The target is a peptidylprolyl isomerase from Actinomycetota, or possibly one domain of it.

Target sequence: MIIDLNAGTLALKRVVAPDAKTAAKMYNDAPASLGVMCVRHLVVKEEAKAKEALKKITDGADFATIAGEYSIEPNAKESGGALSGEKNACMQLSEYQSGFDPDFTAGALLAKPGIATGPVKSSFGYHVILIRPFVEVATDISALLEANAGELLFNGYLATTKIKVDSAYGRWNSARGAIIAN

Starting binder sequence: QITVYSIGIDVLMKVVEYAKKNGLPPQPVKVELTIPEDSPLYGLDKGTHTYELTKEQVEAYYKKLDEN

The two are predicted to dock like this:
């Protein structure tokens, strides 16, 4: 049997963005399922500082304000810790999987909208992560899906599906969107 | 429409590409996908789905990768 490597690409061009109600449900149940990441974060060098920041946020402090106070990233005061794309509050999931620390990405994939999560250790330090509530980013998500719903949803579905591979080959890693060594 | 089948084929291809890059001889590949009943993913058949390639199919794919 000859496998057509391009068959999936043609099918993706016909995929239509879900309506707003469906997108909201998918996002709130599994935010990465839409193939986008709408994240604020802060990073500090010490775990104790990350826990301190997280406690202030869970006690009611504004995430963006705490990110500006705590994060070692130089732009955190201006951005409020936002990890934004060009003219969009959100980035593609594939950009996280290819470009960001895999431990940070794994932590972001487990987070729920509106609930600060952490500490998450990466090569840069200790992160506190917030998936932005759908209401804040609905227009940004819609714009990304209108541009490329097929690829985004396919990557999102792939990242949020339980996948088991014969251990002789390695294991599936959702944070990288790839097979990795055991 | 995104289907469990299309996801399964993509994962099978990724496994074969990884195996080739790491110098594994062609051998059968098996992948299991589990879509929970409470999954938010629209249009996917729930449950556990198995996708396989024979050694011969993996050999054919190795040759196709070499042509690119």

All structures and binding effects here are computed, and none has been tested in an experiment.

What does L44G do in a binder loop? It is predicted to weaken binding, so the starting sequence remains the working design. Leucine rests against the target's Y157, while glycine, with no side chain, makes no lasting contact. The binder's nearby Y42 also loses its contact with target T22 and its backbone hydrogen bond to Y157. The leucine probably helps hold this loop in place.

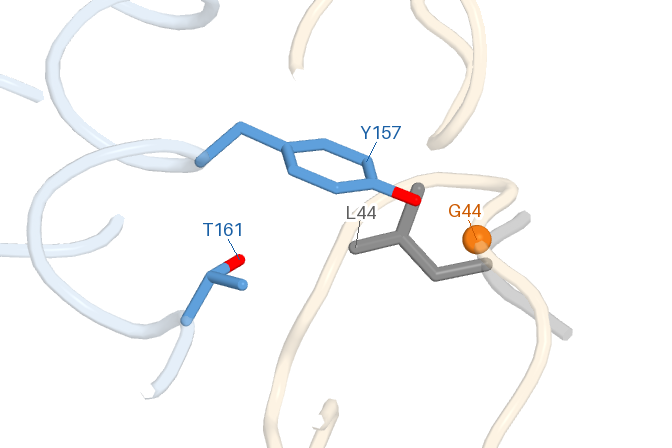
L44G near target Y157 and T161, with the old side chain gray, the new one orange and target residues blue. Each close-up shows one of several predicted models, with close polar atoms joined by dashes; some don't hold up in repeat predictions, and the text doesn't count them.

How does Q27N, which shortens an amide side chain in another loop, fare? Computed binding goes up, and this mutant becomes the working design. Both residues touch the target's Y169 and hydrogen-bond to it through their backbone. A neighboring backbone bond to Y169 moves from binder P28 to P25, suggesting that the loop resettles, though the contacts do not clearly explain the gain.

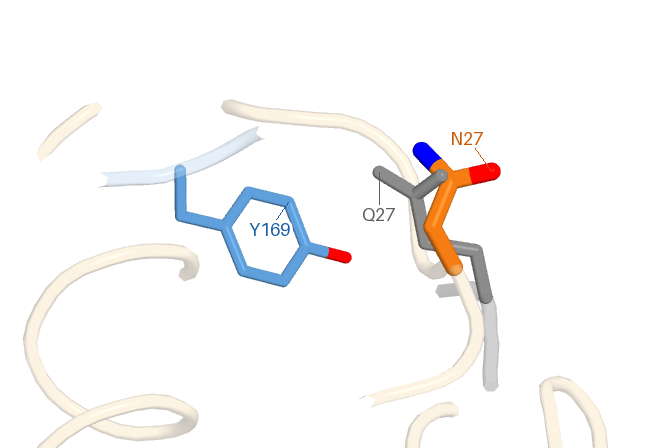
Q27N beside target Y169.

What if I7L and D10E in the first helix join L24H in a loop? The mutant is predicted to weaken binding greatly and is dropped. In the working design, I7 meets the target's Y157, D10 meets F154 and L24 meets Y169. The mutant cannot be placed reliably on the target, so its contacts are unknown and no single substitution can be blamed.

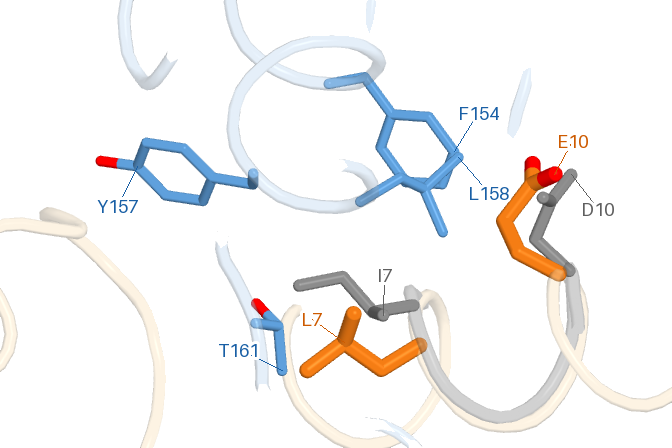
I7L and D10E laid onto the earlier design's pose, with target F154, Y157, L158 and T161.

And Q1I, A19F and L33Y together? They are far inferior by the score, and the binding mode is again uncertain. Q1 only grazes the target's V15, but A19 lies against Y169, and L33, in the first strand, against T161 and I163. Aromatic rings at those two positions may be too bulky, although there is no dependable model to confirm it.

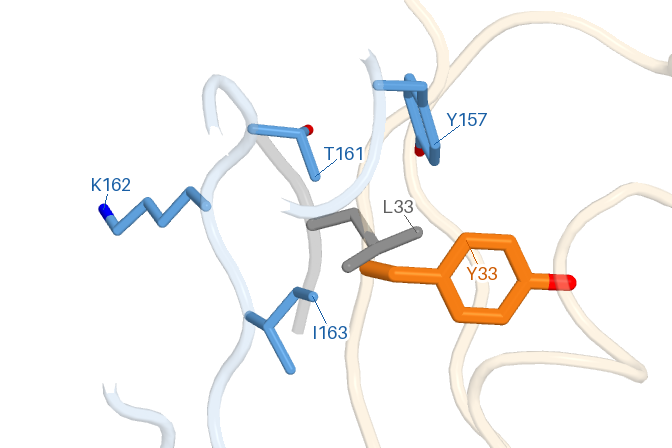
L33Y with target Y157, T161, K162 and I163.

What comes of Y18F, which removes a hydroxyl from the first helix? Computed binding is essentially unchanged, and tyrosine stays. Phenylalanine gives up the hydrogen bond to the backbone of target A181, but still touches that residue and keeps the contacts with Y169, I179 and I180. The ring appears to matter more than the hydroxyl.

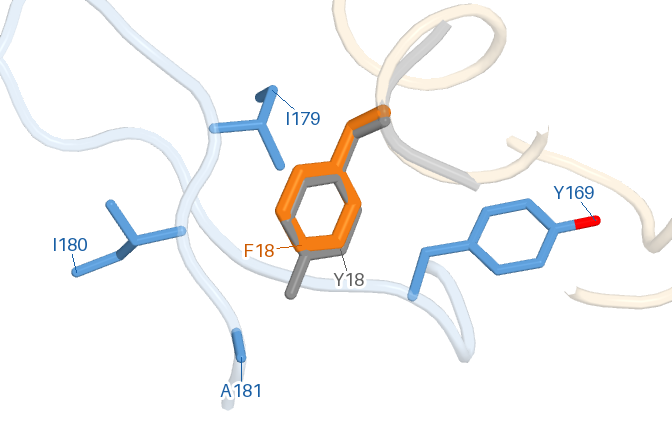
Y18F among target Y169, I179, I180 and A181.

What happens when Y18F is combined with Q1W and A19L? Computed binding falls sharply, and the mutant is set aside. W1 only skims the target's R14 and V15, and F18 sits as it does alone. L19 still touches Y169, but the binder's P25 and N27 lose their backbone hydrogen bonds to that tyrosine, and V29 loses contact with it. Since Y18F alone is neutral, a plausible reading is that leucine crowds this region, though Q1W may contribute.

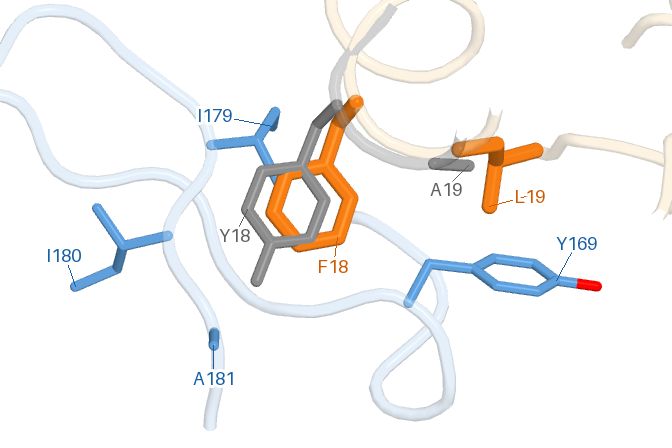
Y18F and A19L with target Y169, I179, I180 and A181.

How do S6D, I7L and M13K work together in the first helix? They are predicted to strengthen binding, and all three enter the working design. Where I7 touches only the target's Y157, L7 reaches F154, Y157 and L158, a hydrophobic patch well suited to leucine. D6 rests against target L10, whereas serine just brushes F154, and K13 keeps methionine's contact with L5. The broader fit of L7 is a tempting explanation, but it is not isolated here, and I7L also appears in the poorly placed mutant with D10E and L24H.

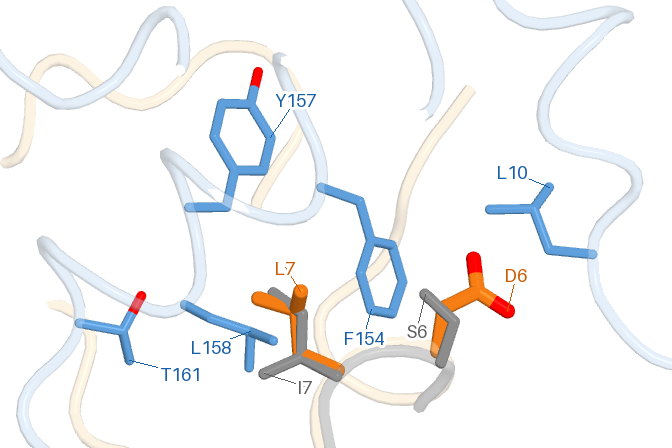
I7L and S6D with target L10, F154, Y157, L158 and T161.

What about the polar substitution L24Q on its own? The score is about level, and leucine is retained. Glutamine lies against the target's Y169 just as leucine does. Its methylene groups can presumably cover the ring, so this position need not be strictly hydrophobic.

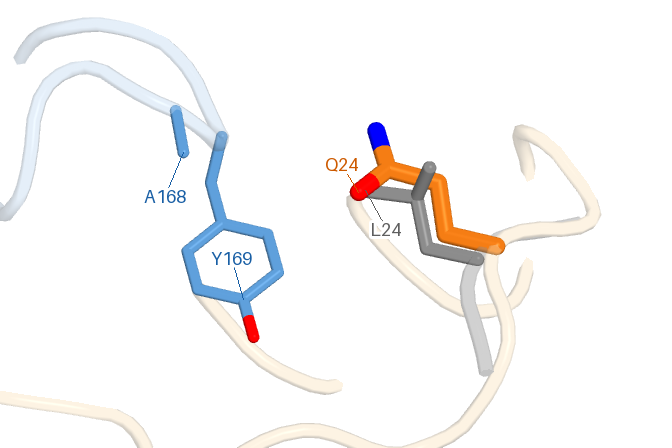
L24Q beside target A168 and Y169.

What is the effect of K13A, E32V and P40D? The set is computed to be unfavorable and is not kept. A13 still touches the target's L5, and V32 preserves the backbone pairing with K164. Proline at loop position 40 rests against target D29, while aspartate gains a salt bridge to K25 but puts its negative charge close to D29. That repulsion, or the loss of proline's rigidity, may outweigh the new bridge, though the other substitutions could share the cost.

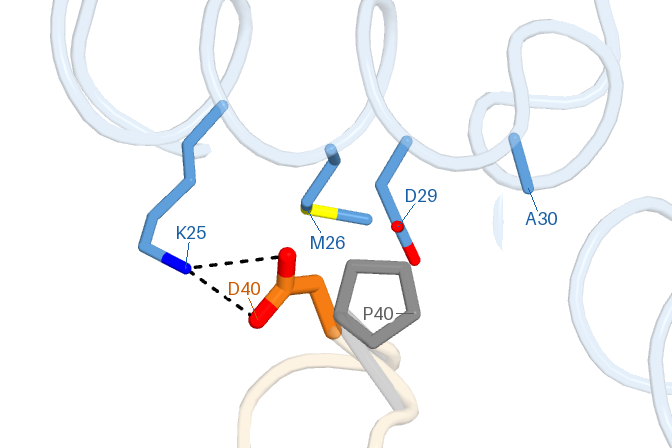
P40D with target K25, M26, D29 and A30.

Suppose three leucines change at once, as L24A, L44S and L53E? Computed binding drops steeply, leaving the working design as it is. A24 no longer holds the target's Y169, and S44, like glycine before it, lets go of Y157. In the second strand, L53 lies against target I3 and L5. Glutamate touches I2 and I3 and hydrogen-bonds to the I3 backbone, but leaves L5. The combined loss of nonpolar contact is the likely cause.

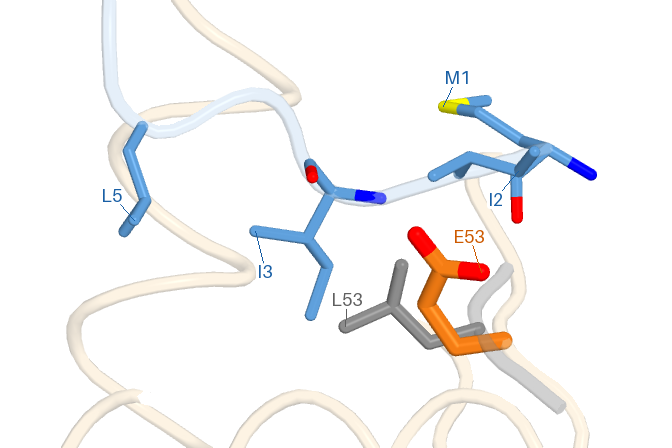
L53E with target M1, I2, I3 and L5.

What does an aromatic ring do in the first helix, with L7F alone? It is predicted to weaken binding greatly, so leucine stays. Phenylalanine touches the same target residues, F154, Y157 and L158, while the binder's I2 loses Y157 and picks up target L12. The contacts explain little of so large a drop, but the rigid ring may fit this patch poorly and displace I2.

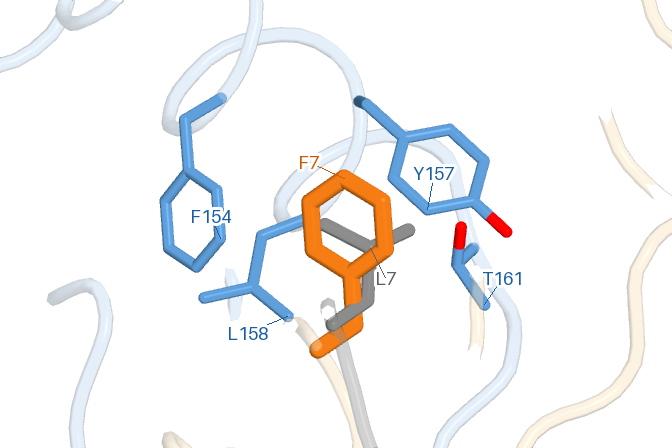
L7F against target F154, Y157, L158 and T161.

How does the binder respond to V15F, L24S and E32D? This mutant is far inferior by the score and goes no further. F15 meets the target's V165, Y169 and I179, as valine does, but the binder's Y18 loses contact with Y169, perhaps nudged by the larger side chain. S24, like alanine, seems too short to hold Y169. D32 keeps the backbone bond to target K164. Both crowding and lost contact around Y169 could be involved.

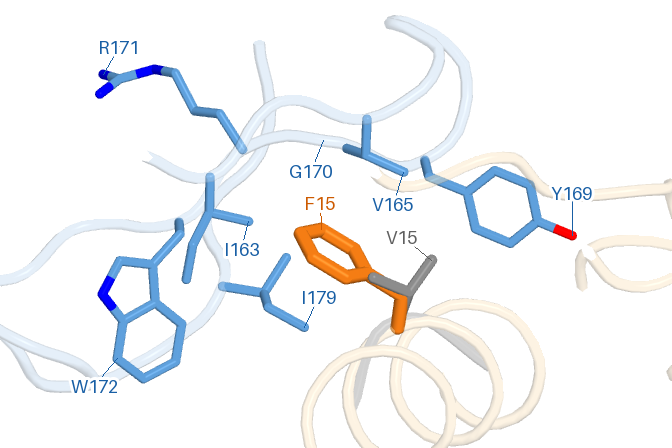
V15F with target I163, V165, Y169, G170, R171, W172 and I179.

Where do D10N, V29I and Y61F lead? Computed binding hardly moves, and none is carried forward. Each keeps its target partner: N10 with F154, I29 with Y169 and F61, in the second helix, with L5. Elsewhere, binder K13 and Q57 gain hydrogen bonds to target N6 and the M1 backbone, while Y18 loses its bond to A181. The charge at position 10 and the hydroxyl at 61 look dispensable, at least in this combination.

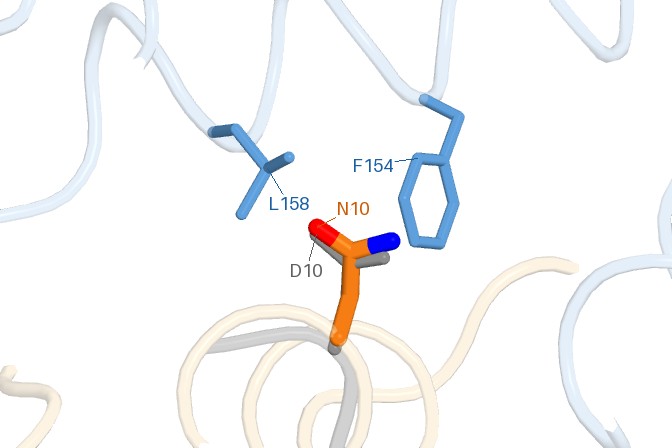
D10N beside target F154 and L158.

What follows from I9V and L12F in the first helix, with Q57N in the second? They are computed to be highly unfavorable and are discarded. I9 spans the target's I3 and L5, but the shorter valine reaches only I3. F12 presses against I3, which leucine merely grazes, and N57 loses glutamine's hydrogen bond to the I3 backbone. Farther off, binder V15 loses target V165, and P28 its bond to Y169. The binder may be shifting as its hold on the target's N-terminal segment changes.

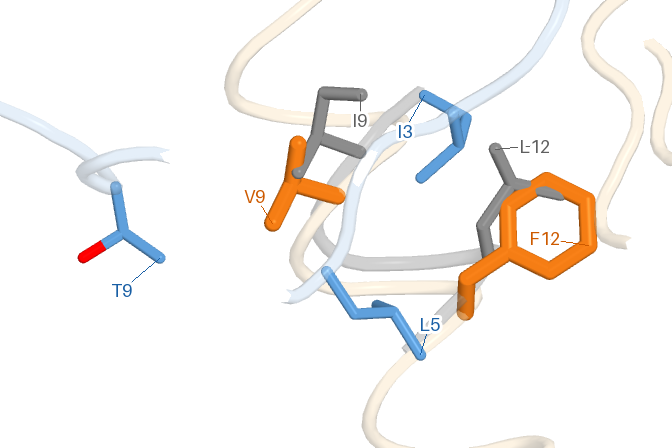
I9V and L12F with target I3, L5 and T9.

And if L7F is joined by N27D and L53I? Computed binding goes down a long way, and the working design stands. F7 again meets the target's F154, Y157 and L158. D27 makes a backbone hydrogen bond to Y169, which N27 by now only brushes, while I53 keeps target I3 but loses L5. L7F alone causes a large predicted loss, so this result says little about its companions.

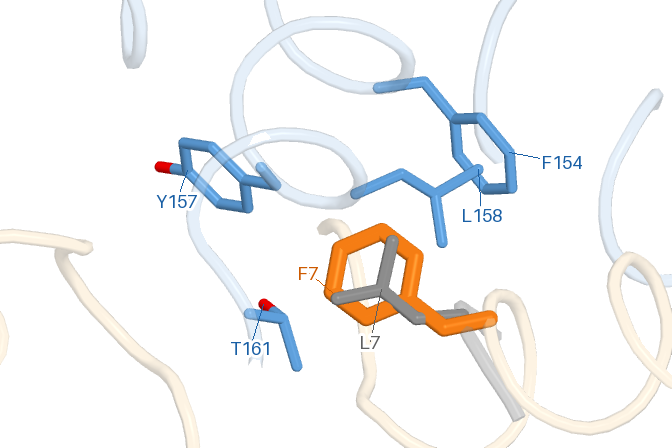
L7F, from the combined mutant, with target F154, Y157, L158 and T161.

The best design overall carries S6D, I7L, M13K and Q27N. It is superior to the start by the score, and its interface is modeled with confidence.

Final binder sequence: QITVYDLGIDVLKKVVEYAKKNGLPPNPVKVELTIPEDSPLYGLDKGTHTYELTKEQVEAYYKKLDEN

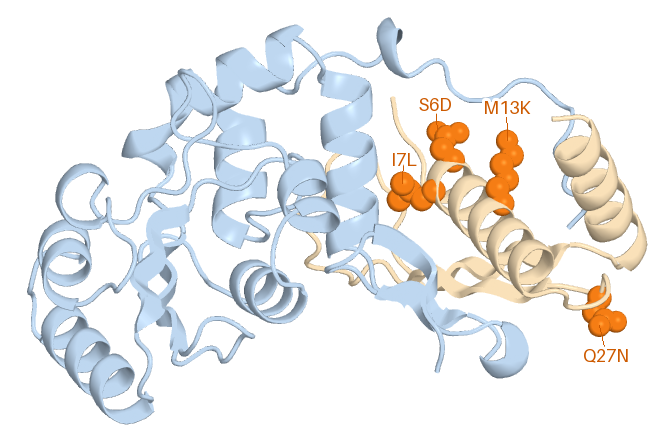
The final complex, with the target pale blue, the binder pale orange and side chains that differ from the start as orange spheres.

For this target, the predictions favor well-sized nonpolar side chains over added bulk. The target's F154, Y157 and L158 patch is covered by binder I2, L7, L41 and L44. Leucine is clearly preferred to phenylalanine at position 7, and position 44 appears to need enough side chain to reach Y157.

Around the target's Y169 and I179, the predictions support a compact V15, a small A19 and an aromatic ring at 18, either tyrosine or phenylalanine. Position 24 accepts leucine or glutamine, and asparagine is favored over glutamine at 27. Binder K30, E32 and T34 pair with the backbone of the target's K162 to D166 stretch, while I9, L53, Q57 and Y61 hold the N-terminal segment around target I3 and L5.

The clearest substitutions to avoid are L7F and L44G. With less certainty, because they occur only in combinations, the predictions also disfavor larger residues at binder positions 15, 19 and 33, very short ones at 24, changes at 9 or 53 that give up target L5, and a negative charge at 40 beside target D29.